# Fitting an antibody to a MoaD/ThiS family protein

How can a binder cover exposed hydrophobic groups without stranding the charges beside them? This bacterial MoaD/ThiS family protein poses that problem with a patch of aromatic and small residues, mostly on strands, bordered by charged side chains.

Target: MNLTVFYFGLLAERRGLSEERLTTSATTPAALYAELDARHGLGLATSDFRAAVNDEFVAWDHPLSENDSVALLPPMSGG

Starting antibody Fv: VH: QVQLVQSGGGVVQPGRSLKLSCLASGYKMSFFWMNWVKQRPGRGLEWIGRIFSLENDIHYNQDFKDRFTISRDKSKNTLYLQMNSLRPEDTAVYYCARGNETYIDDWGQGTLVTVSS VL: DIQMTQSPSTLSASVGDRVTITCKASENINKKLSWYQQKPGKAPKLLIYGASNLQTGVPSRFSGSGSGTDFTLTISSLQPDDFATYYCGQTYSLPFTFGQGTKVEVK

A model of the two together, with the target as the first chain:
């Protein structure tokens, strides 16, 4: 499954970029984040931030589709 | 093809208002910070502010906050700049620009606003 | 506000020259620095983000370096398409601010 992932706040800092296209076998935001956390050491629990898919906030078990845009949204600073 | 298409500029008298538009084409702007940037003739770039379209979260440069309002219409994929009480020093090209948390990457073509009597 | 100061203001160069432009921040901005190219009548174009990351589609003759307060844009071999004005801009803190620009013109 091919997805675009957007990182915000501390997740963007720890990943070292804000946007990437990737291929994954994950089918939910929870599975996707677990894979990215293991790979890049992101270090936040899913209880501490929110996921959005395309234009909407979603549950961590929301089903992902091919070419979805997935945003990982921790609390953002004003600057 | 991704692009930002701007409109709404023109010549106006001091004290009047003008609303600029910026249409995002080829992508949804929900996960981006959308910025407005001013460039006076022969001068550098001045950041006006930004909006995170998904949450309607808006940040302003204090120099513009009292007269300029940033808004968006998610259903039209369009960003706006409302400029009130215009002054001659507001004469400039105004850019909308797409960004993320770390940089601004894609700029519209610019809209000229001329404020003169 | 974080002030960004570019040097030089104007630079005369020939095709094939190595061109170096510097940008100094008034306080530590880590690596939250971008470089932009602007040609007359056109919008700015992102070249470098995060001090040293080349934007997609930008020729590899462009490079950036630095961290903290001192940053450099380098064009390894100037091409005719590279005569333009260059700006640095910081995204470390609000309000975002830009350098005053460096015009690279034909010698």
């Amino acid at each position: 499954m091919n997805l675009t992932v957007f990182y915000f706040g501390l997740l963007a800092e720890r990943r070292g970029l804000s946007e990437e296209r990737l291929t994954t076998s994950a089918t939910t935001p929870a599975a996707l984040y677990a894979e990215l956390d293991a790979r890049h050491g992101l270090g936040l629990a899913t209880s501490d931030f929110r996921a959005a898919v395309n234009d909407e906030f979603v549950a961590w078990d929301h089903p992902l589709s091919e070419n979805d845009s997935v945003a990982l949204l921790p609390p953002m600073s004003g600057g | 093809q991704v692009q930002l298409v701007q409109s709404g500029g023109g010549v106006v008298q001091p004290g009047r208002s003008l609303k600029l538009s910026c249409l995002a084409s080829g992508y949804k702007m929900s996960f981006f910070w959308m910025n407005w940037v001013k460039q006076r003739p022969g001068r550098g770039l001045e950041w006006i502010g930004r909006i995170f379209s998904l949450e309607n979260d808006i940040h302003y440069n204090q120099d513009f906050k009292d007269r300029f309002t940033i808004s968006r219409d998610k259903s039209k994929n369009t960003l706006y700049l409302q400029m009130n009480s215009l002054r001659p020093e507001d004469t400039a090209v105004y850019y909308c620009a797409r960004g993320n948390e770390t940089y601004i990457d894609d700029w519209g073509q610019g809209t000229l606003v001329t404020v003169s009597s | 506000d974080i002030q960004m100061t570019q040097s030089p203001s104007t630079l005369s160069a020939s095709v094939g020259d190595r061109v170096t432009i510097t940008c100094k921040a008034s306080e530590n901005i880590n690596k939250k620095l971008s470089w932009y190219q602007q040609k007359p009548g056109k919008a700015p174009k992102l070249l470098i983000y995060g001090a040293s990351n080349l934007q997609t589609g930008v020729p590899s003759r462009f490079s950036g370096s630095g961290s903290g307060t001192d940053f450099t844009l380098t064009i390894s071999s100037l091409q005719p398409d590279d005569f333009a004005t260059y700006y640095c801009g910081q995204t470390y803190s609000l309000p975002f601010t830009f350098g005053q620009g460096t015009k690279v013109e034909v010698k």

All structures and outcomes here are computer predictions, not measurements. Antibody residues are marked heavy or light, and numbering runs sequentially along each chain. Each mutant is compared with the baseline, the best design so far.

## Heavy F31->L, heavy L54->H, light S93->Q

Problem: What do these swaps in CDR-H1, H2 and L3 do?

Solution: The mutant ranks lower and is dropped. Baseline heavy F31 rests on target F6, A52, N54, S69 and A71, heavy L54 on target D55 and F57, and light S93 has no steady partner. The mutant cannot be placed reliably, so poorer packing is only an inference.

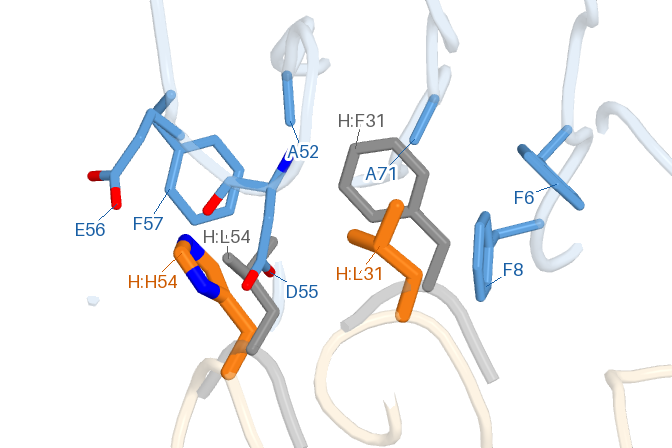
Heavy F31->L and L54->H near target F6, A52 and F57, with old side chains gray, new ones orange and target residues blue. The close-ups each come from a single predicted structure, whose polar contacts are dashed; the description keeps to bonds found in a majority of the models.

## Heavy F31->W, L54->I, N100->P

Problem: How do a larger ring, a leucine isomer and a CDR-H3 proline fare?

Solution: Predicted binding is reduced, so the baseline stays. Two swaps reshape packing residues, while heavy N100 only grazes target S18. With no dependable pose, none can be singled out.

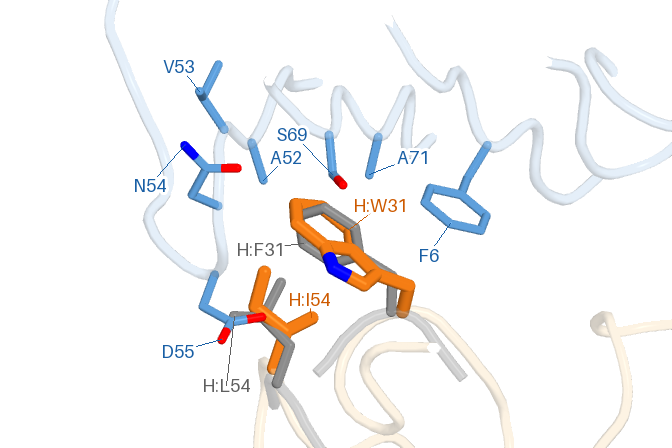
Heavy F31->W and L54->I near target F6, D55 and A71.

## Heavy F31->Q, F52->I, T102->Y

Problem: What if two rings go and CDR-H3 gains one?

Solution: This is predicted to weaken binding and is discarded. Baseline heavy F52 covers target F8, L73 and M76, whereas heavy T102 has no steady contact. The new pose is uncertain, but removing both rings plausibly costs hydrophobic burial.

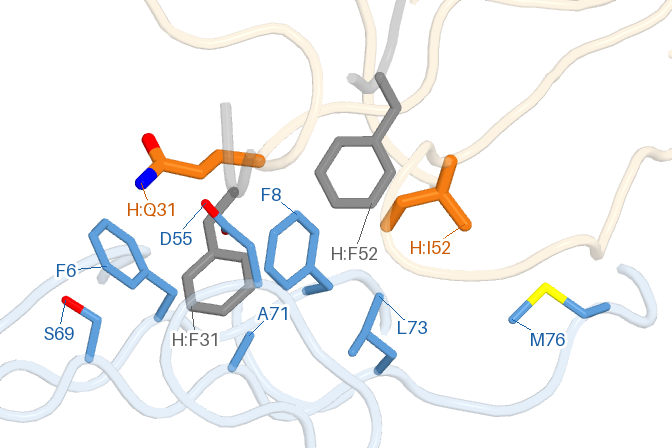
Heavy F31->Q and F52->I near target F6, F8 and L73.

## Heavy K28->R, E101->L

Problem: What follows from exchanging a CDR-H1 base and removing a CDR-H3 acid?

Solution: The pair is predicted to be harmful and is dropped. Heavy K28 forms a salt bridge with target D55, and heavy E101 brushes target F8, G9 and M76. Arginine keeps the charge, making leucine the likelier culprit, though no reliable pose confirms this.

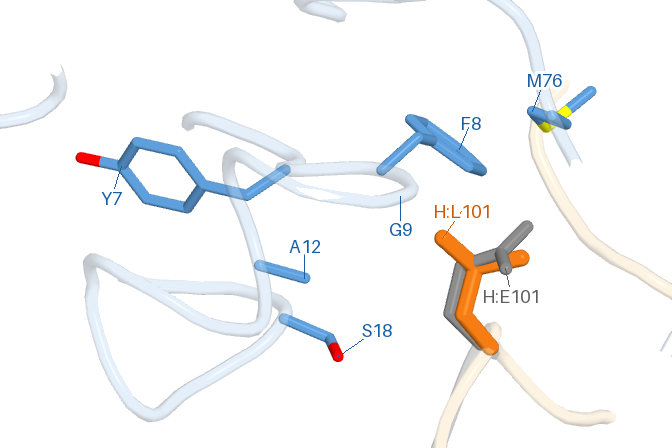
Heavy E101->L, laid onto the earlier pose, near target F8, G9 and M76.

## Light K32->Y

Problem: What does tyrosine do at this CDR-L1 position?

Solution: It is predicted to destabilize the complex, so lysine stays. The mutant's placement is unclear, but neutral tyrosine cannot reproduce lysine's salt bridge to target E13.

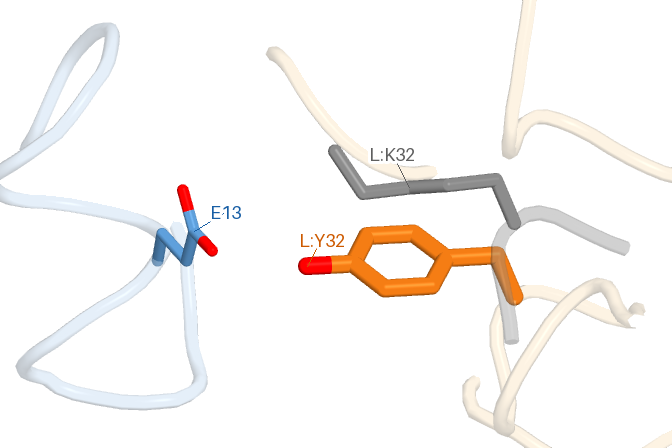
Light K32->Y beside target E13.

## Heavy F31->G, light Y92->S

Problem: How does trimming a ring from each chain turn out?

Solution: The mutant ranks lower and is set aside without a trustworthy pose. Light Y92 only skims target G79, so stripping the well-packed heavy F31 is probably the greater loss.

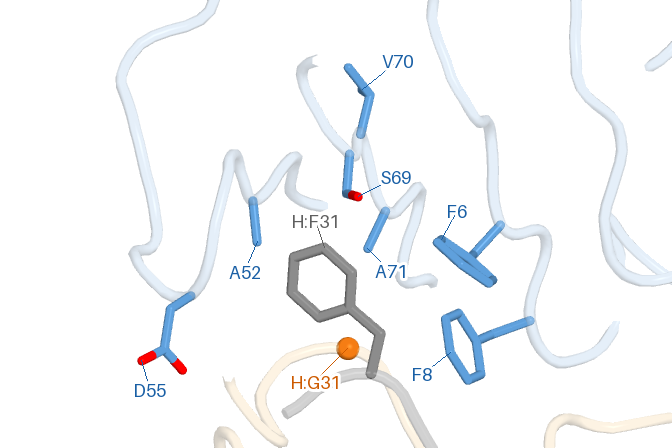
Heavy F31->G near target F6, A52 and A71.

## Heavy L54->G, light S93->A

Problem: What do smaller residues in CDR-H2 and L3 bring?

Solution: Predicted binding is reduced, and the baseline holds. The pose is unresolved, but glycine has no side chain to lay against target F57, probably a bigger matter than altering the unpartnered light S93.

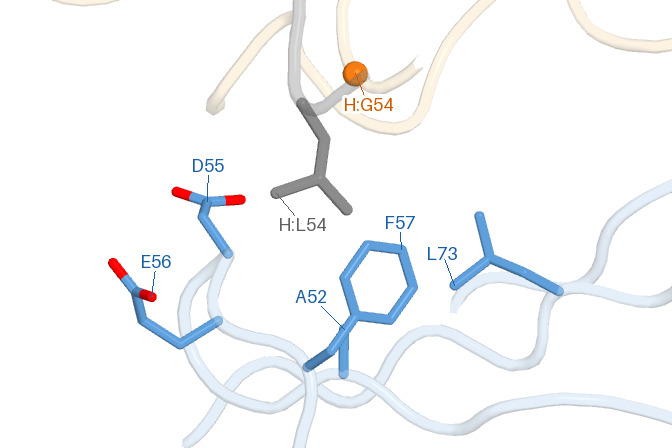
Heavy L54->G near target D55 and F57.

## Heavy F32->H, light Y92->A

Problem: What about a polar CDR-H1 ring with a shorter CDR-L3 residue?

Solution: Predicted binding is essentially unchanged, and neither swap is kept. Heavy F32 packs against target F6, whereas histidine only brushes target F6 and E19. Light A92 grazes target G79 as tyrosine does, suggesting that ring contributes little.

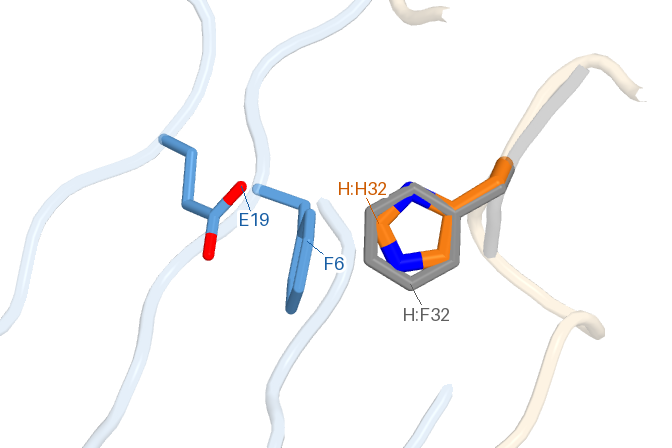
Heavy F32->H beside target F6 and E19.

## Heavy F32->Y, N100->R, T102->Q

Problem: What do an added hydroxyl, a positive charge and an amide do?

Solution: Together they are predicted to strengthen binding and become the baseline. Heavy Y32 keeps the packing on target F6 and adds a hydrogen bond to target E19. Heavy R100 goes from asparagine's faint touch on target S18 to packing and a salt bridge with E19. Heavy Q102 newly brushes target E13. Satisfying the E19 carboxylate plausibly explains the gain, though no swap is isolated.

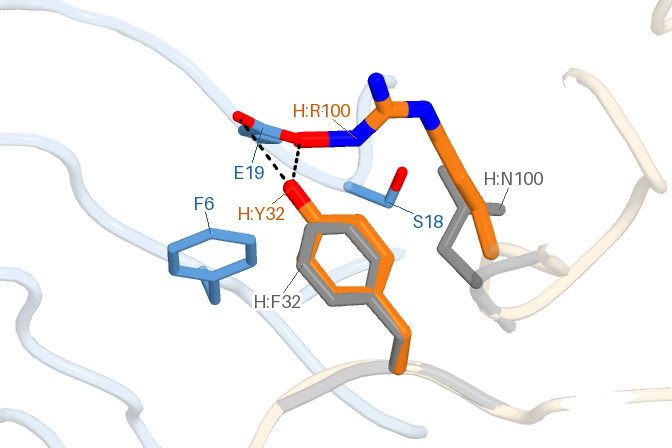
Heavy F32->Y and N100->R near target F6, S18 and E19.

## Heavy F52->W, R100->N, Y103->N

Problem: How does a larger CDR-H2 ring fare with two CDR-H3 asparagines?

Solution: The mutant ranks far lower and is rejected. Asparagine cannot keep heavy R100's salt bridge, and tryptophan may crowd target F8 and L73; heavy Y103 only skims target S18. Lacking a credible pose, we cannot divide the blame.

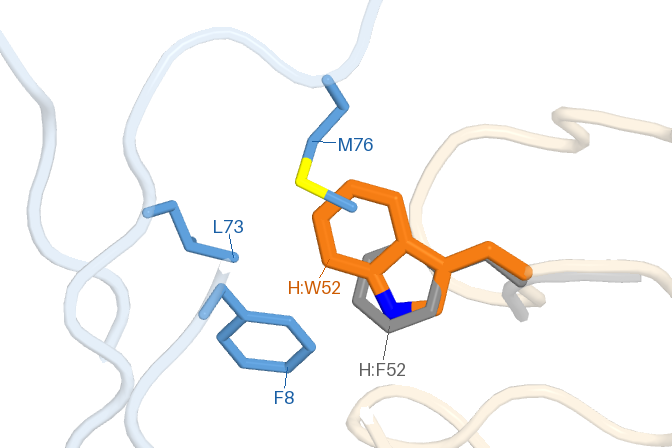
Heavy F52->W near target F8, L73 and M76.

## Heavy K28->E

Problem: What does reversing this CDR-H1 charge do?

Solution: It is predicted to be harmful, so lysine remains. Heavy K28 only grazes target D55 in this baseline, yet an acid here could repel that aspartate. The mutant's pose is uncertain.

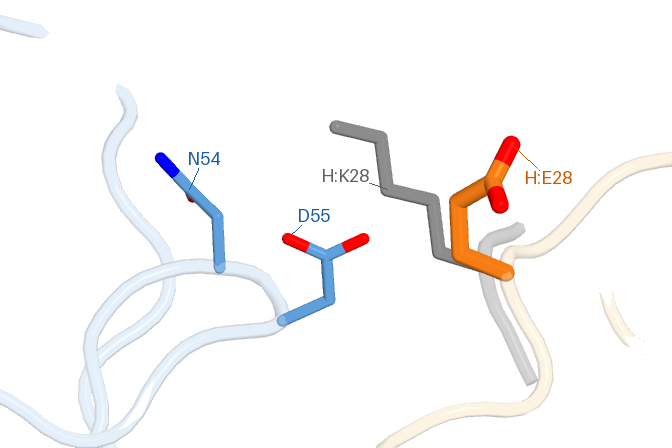
Heavy K28->E near target N54 and D55.

## Heavy F31->L

Problem: How does leucine fare here by itself?

Solution: It is predicted to weaken binding and is dropped. Heavy F31 now also reaches target V53. Leucine gives no firm pose, and its failure suggests that hydrophobicity alone cannot replace a flat ring over target F6, A52 and A71.

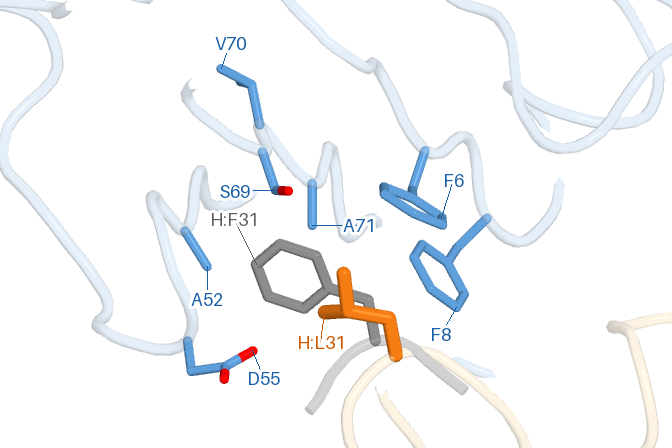
Heavy F31->L near target F6, A52 and A71.

## Heavy F31->W, Y32->W

Problem: What do adjacent tryptophans in CDR-H1 do?

Solution: Predicted binding is sharply reduced, and both are discarded. No placement is convincing. Tryptophan may overfill heavy F31's site, and at heavy 32 it removes the hydroxyl that bonds to target E19.

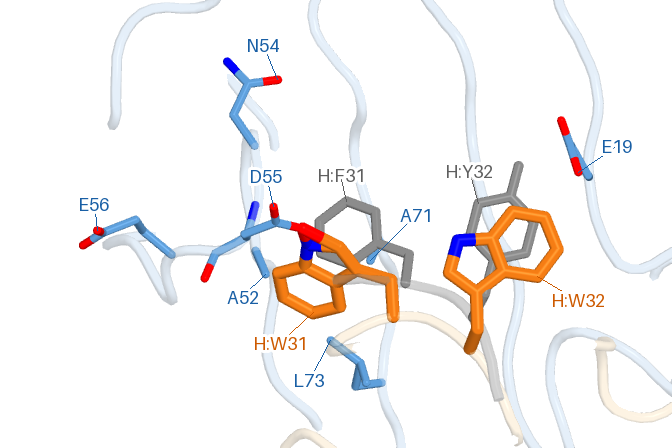
Heavy F31->W and Y32->W near target E19, A52 and A71.

## Heavy F31->I

Problem: Does isoleucine behave differently from leucine?

Solution: It ranks far below the baseline, so phenylalanine stays. The pose is again unreliable, but branching beside the backbone may suit the surface around target A52 and A71 even less.

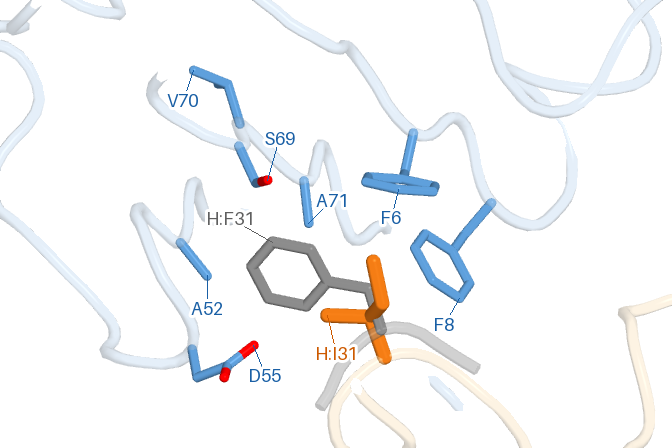
Heavy F31->I near target F6, A52 and A71.

## Heavy L54->D

Problem: What does a similarly sized acid do in CDR-H2?

Solution: It is predicted to destabilize the complex severely and is dropped. Although the mutant cannot be positioned with confidence, aspartate would likely repel target D55 and replace leucine's nonpolar cover on target F57 with charge.

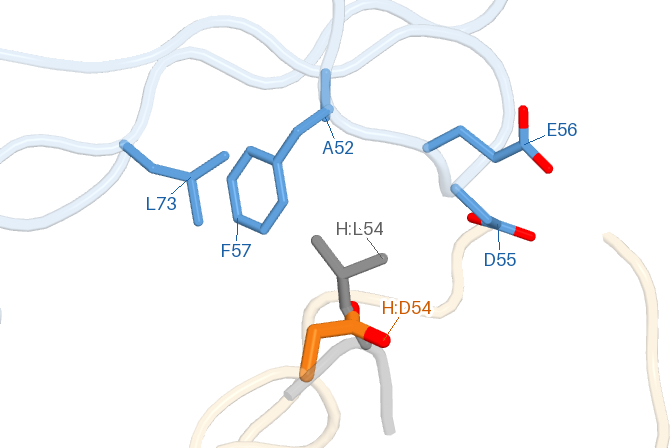
Heavy L54->D near target D55 and F57.

## Heavy K28->R, D57->Y

Problem: How does this arginine fare alongside a CDR-H2 tyrosine?

Solution: The pair is predicted to be helpful and joins the baseline. Where lysine only grazes target D55, heavy R28 forms a salt bridge with it and packs against it and target N54. Heavy Y57 packs on target M76, replacing an acid with no steady partner. Either swap may contribute. Arginine's presence here also hints that heavy E101->L caused the earlier loss, although the baselines differ.

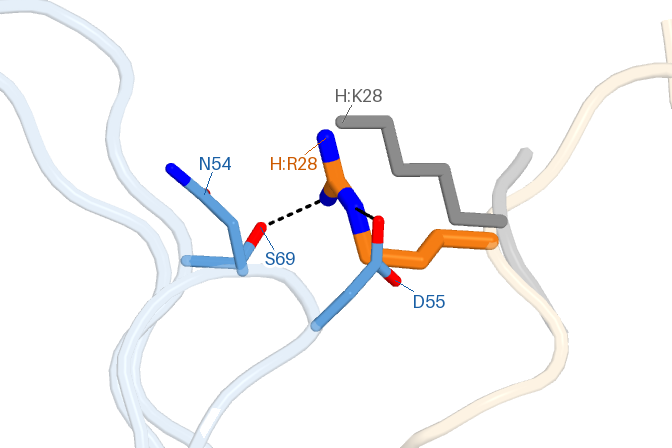
Heavy K28->R near target N54, D55 and S69.

## Heavy W33->F

Problem: What does a smaller ring do at this CDR-H1 position?

Solution: Predicted binding is improved, and the swap is kept. Both rings pack on target M76, so that contact does not explain the gain. Framework heavy K74 gains a hydrogen bond to the backbone of target D55, perhaps because the antibody settles differently.

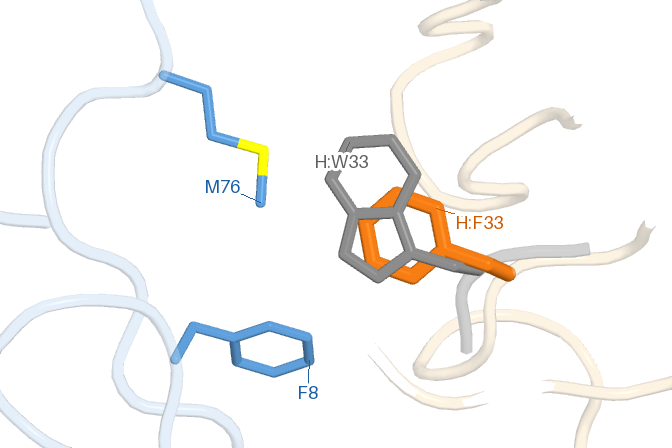
Heavy W33->F near target F8 and M76.

## Heavy F31->P

Problem: What does proline's compact ring do here?

Solution: The mutant ranks far lower and is rejected. Proline packs on target F8 and A71, giving up phenylalanine's contacts with target F6, A52, V53, N54, S69 and V70. Heavy Y32 loses its bond to target E19, and heavy F52 leaves target F8. A new hydrogen bond from heavy Y57 to the backbone of target G78 apparently cannot compensate.

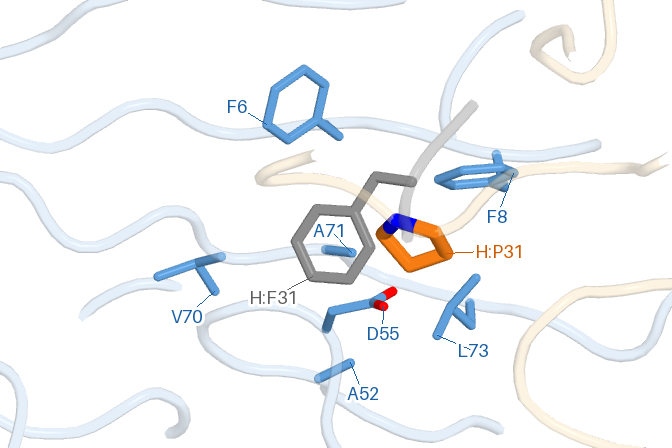
Heavy F31->P near target F6, F8 and A71.

## What this target wants

The best design carries heavy K28->R, F32->Y, W33->F, D57->Y, N100->R and T102->Q. It ranks far higher than the start, with a moderately confident predicted interface.

Final sequence: VH: QVQLVQSGGGVVQPGRSLKLSCLASGYRMSFYFMNWVKQRPGRGLEWIGRIFSLENYIHYNQDFKDRFTISRDKSKNTLYLQMNSLRPEDTAVYYCARGREQYIDDWGQGTLVTVSS VL: DIQMTQSPSTLSASVGDRVTITCKASENINKKLSWYQQKPGKAPKLLIYGASNLQTGVPSRFSGSGSGTDFTLTISSLQPDDFATYYCGQTYSLPFTFGQGTKVEVK

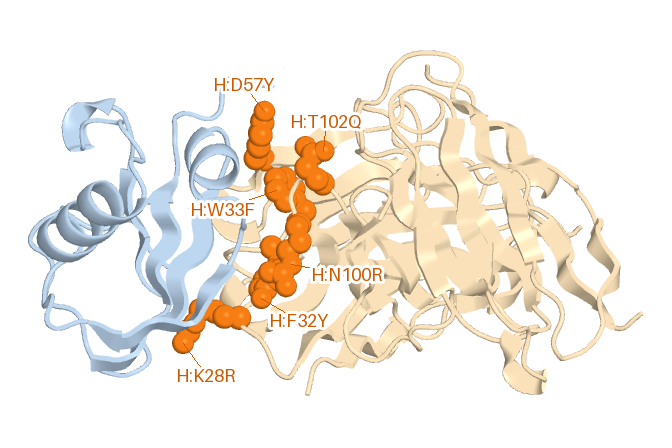
The final complex, target pale blue and binder pale orange, with side chains that differ from the start as orange spheres.

The predictions favor a hydrophobic center built from the heavy chain. Keep phenylalanine at heavy 31 over target F6, A52 and A71, since every mutant replacing it ranks lower. Heavy F52 covers target F8 and L73, heavy L54 lies on target F57, and heavy F33 and Y57 meet target M76.

Around that center, they favor complementary charges and hydrogen bonds: heavy R28 and S30 for target D55, heavy Y32 and R100 for target E19, and heavy E55 for target R50. Heavy E101 packs on target F8 and bonds to the backbone of target G9. Light K32 is preferred over tyrosine, although its salt bridge is not among the final contacts.

They disfavor acids at heavy 28 or 54, near target D55, and extra bulk for its own sake: even at heavy 33, the smaller ring ranks higher.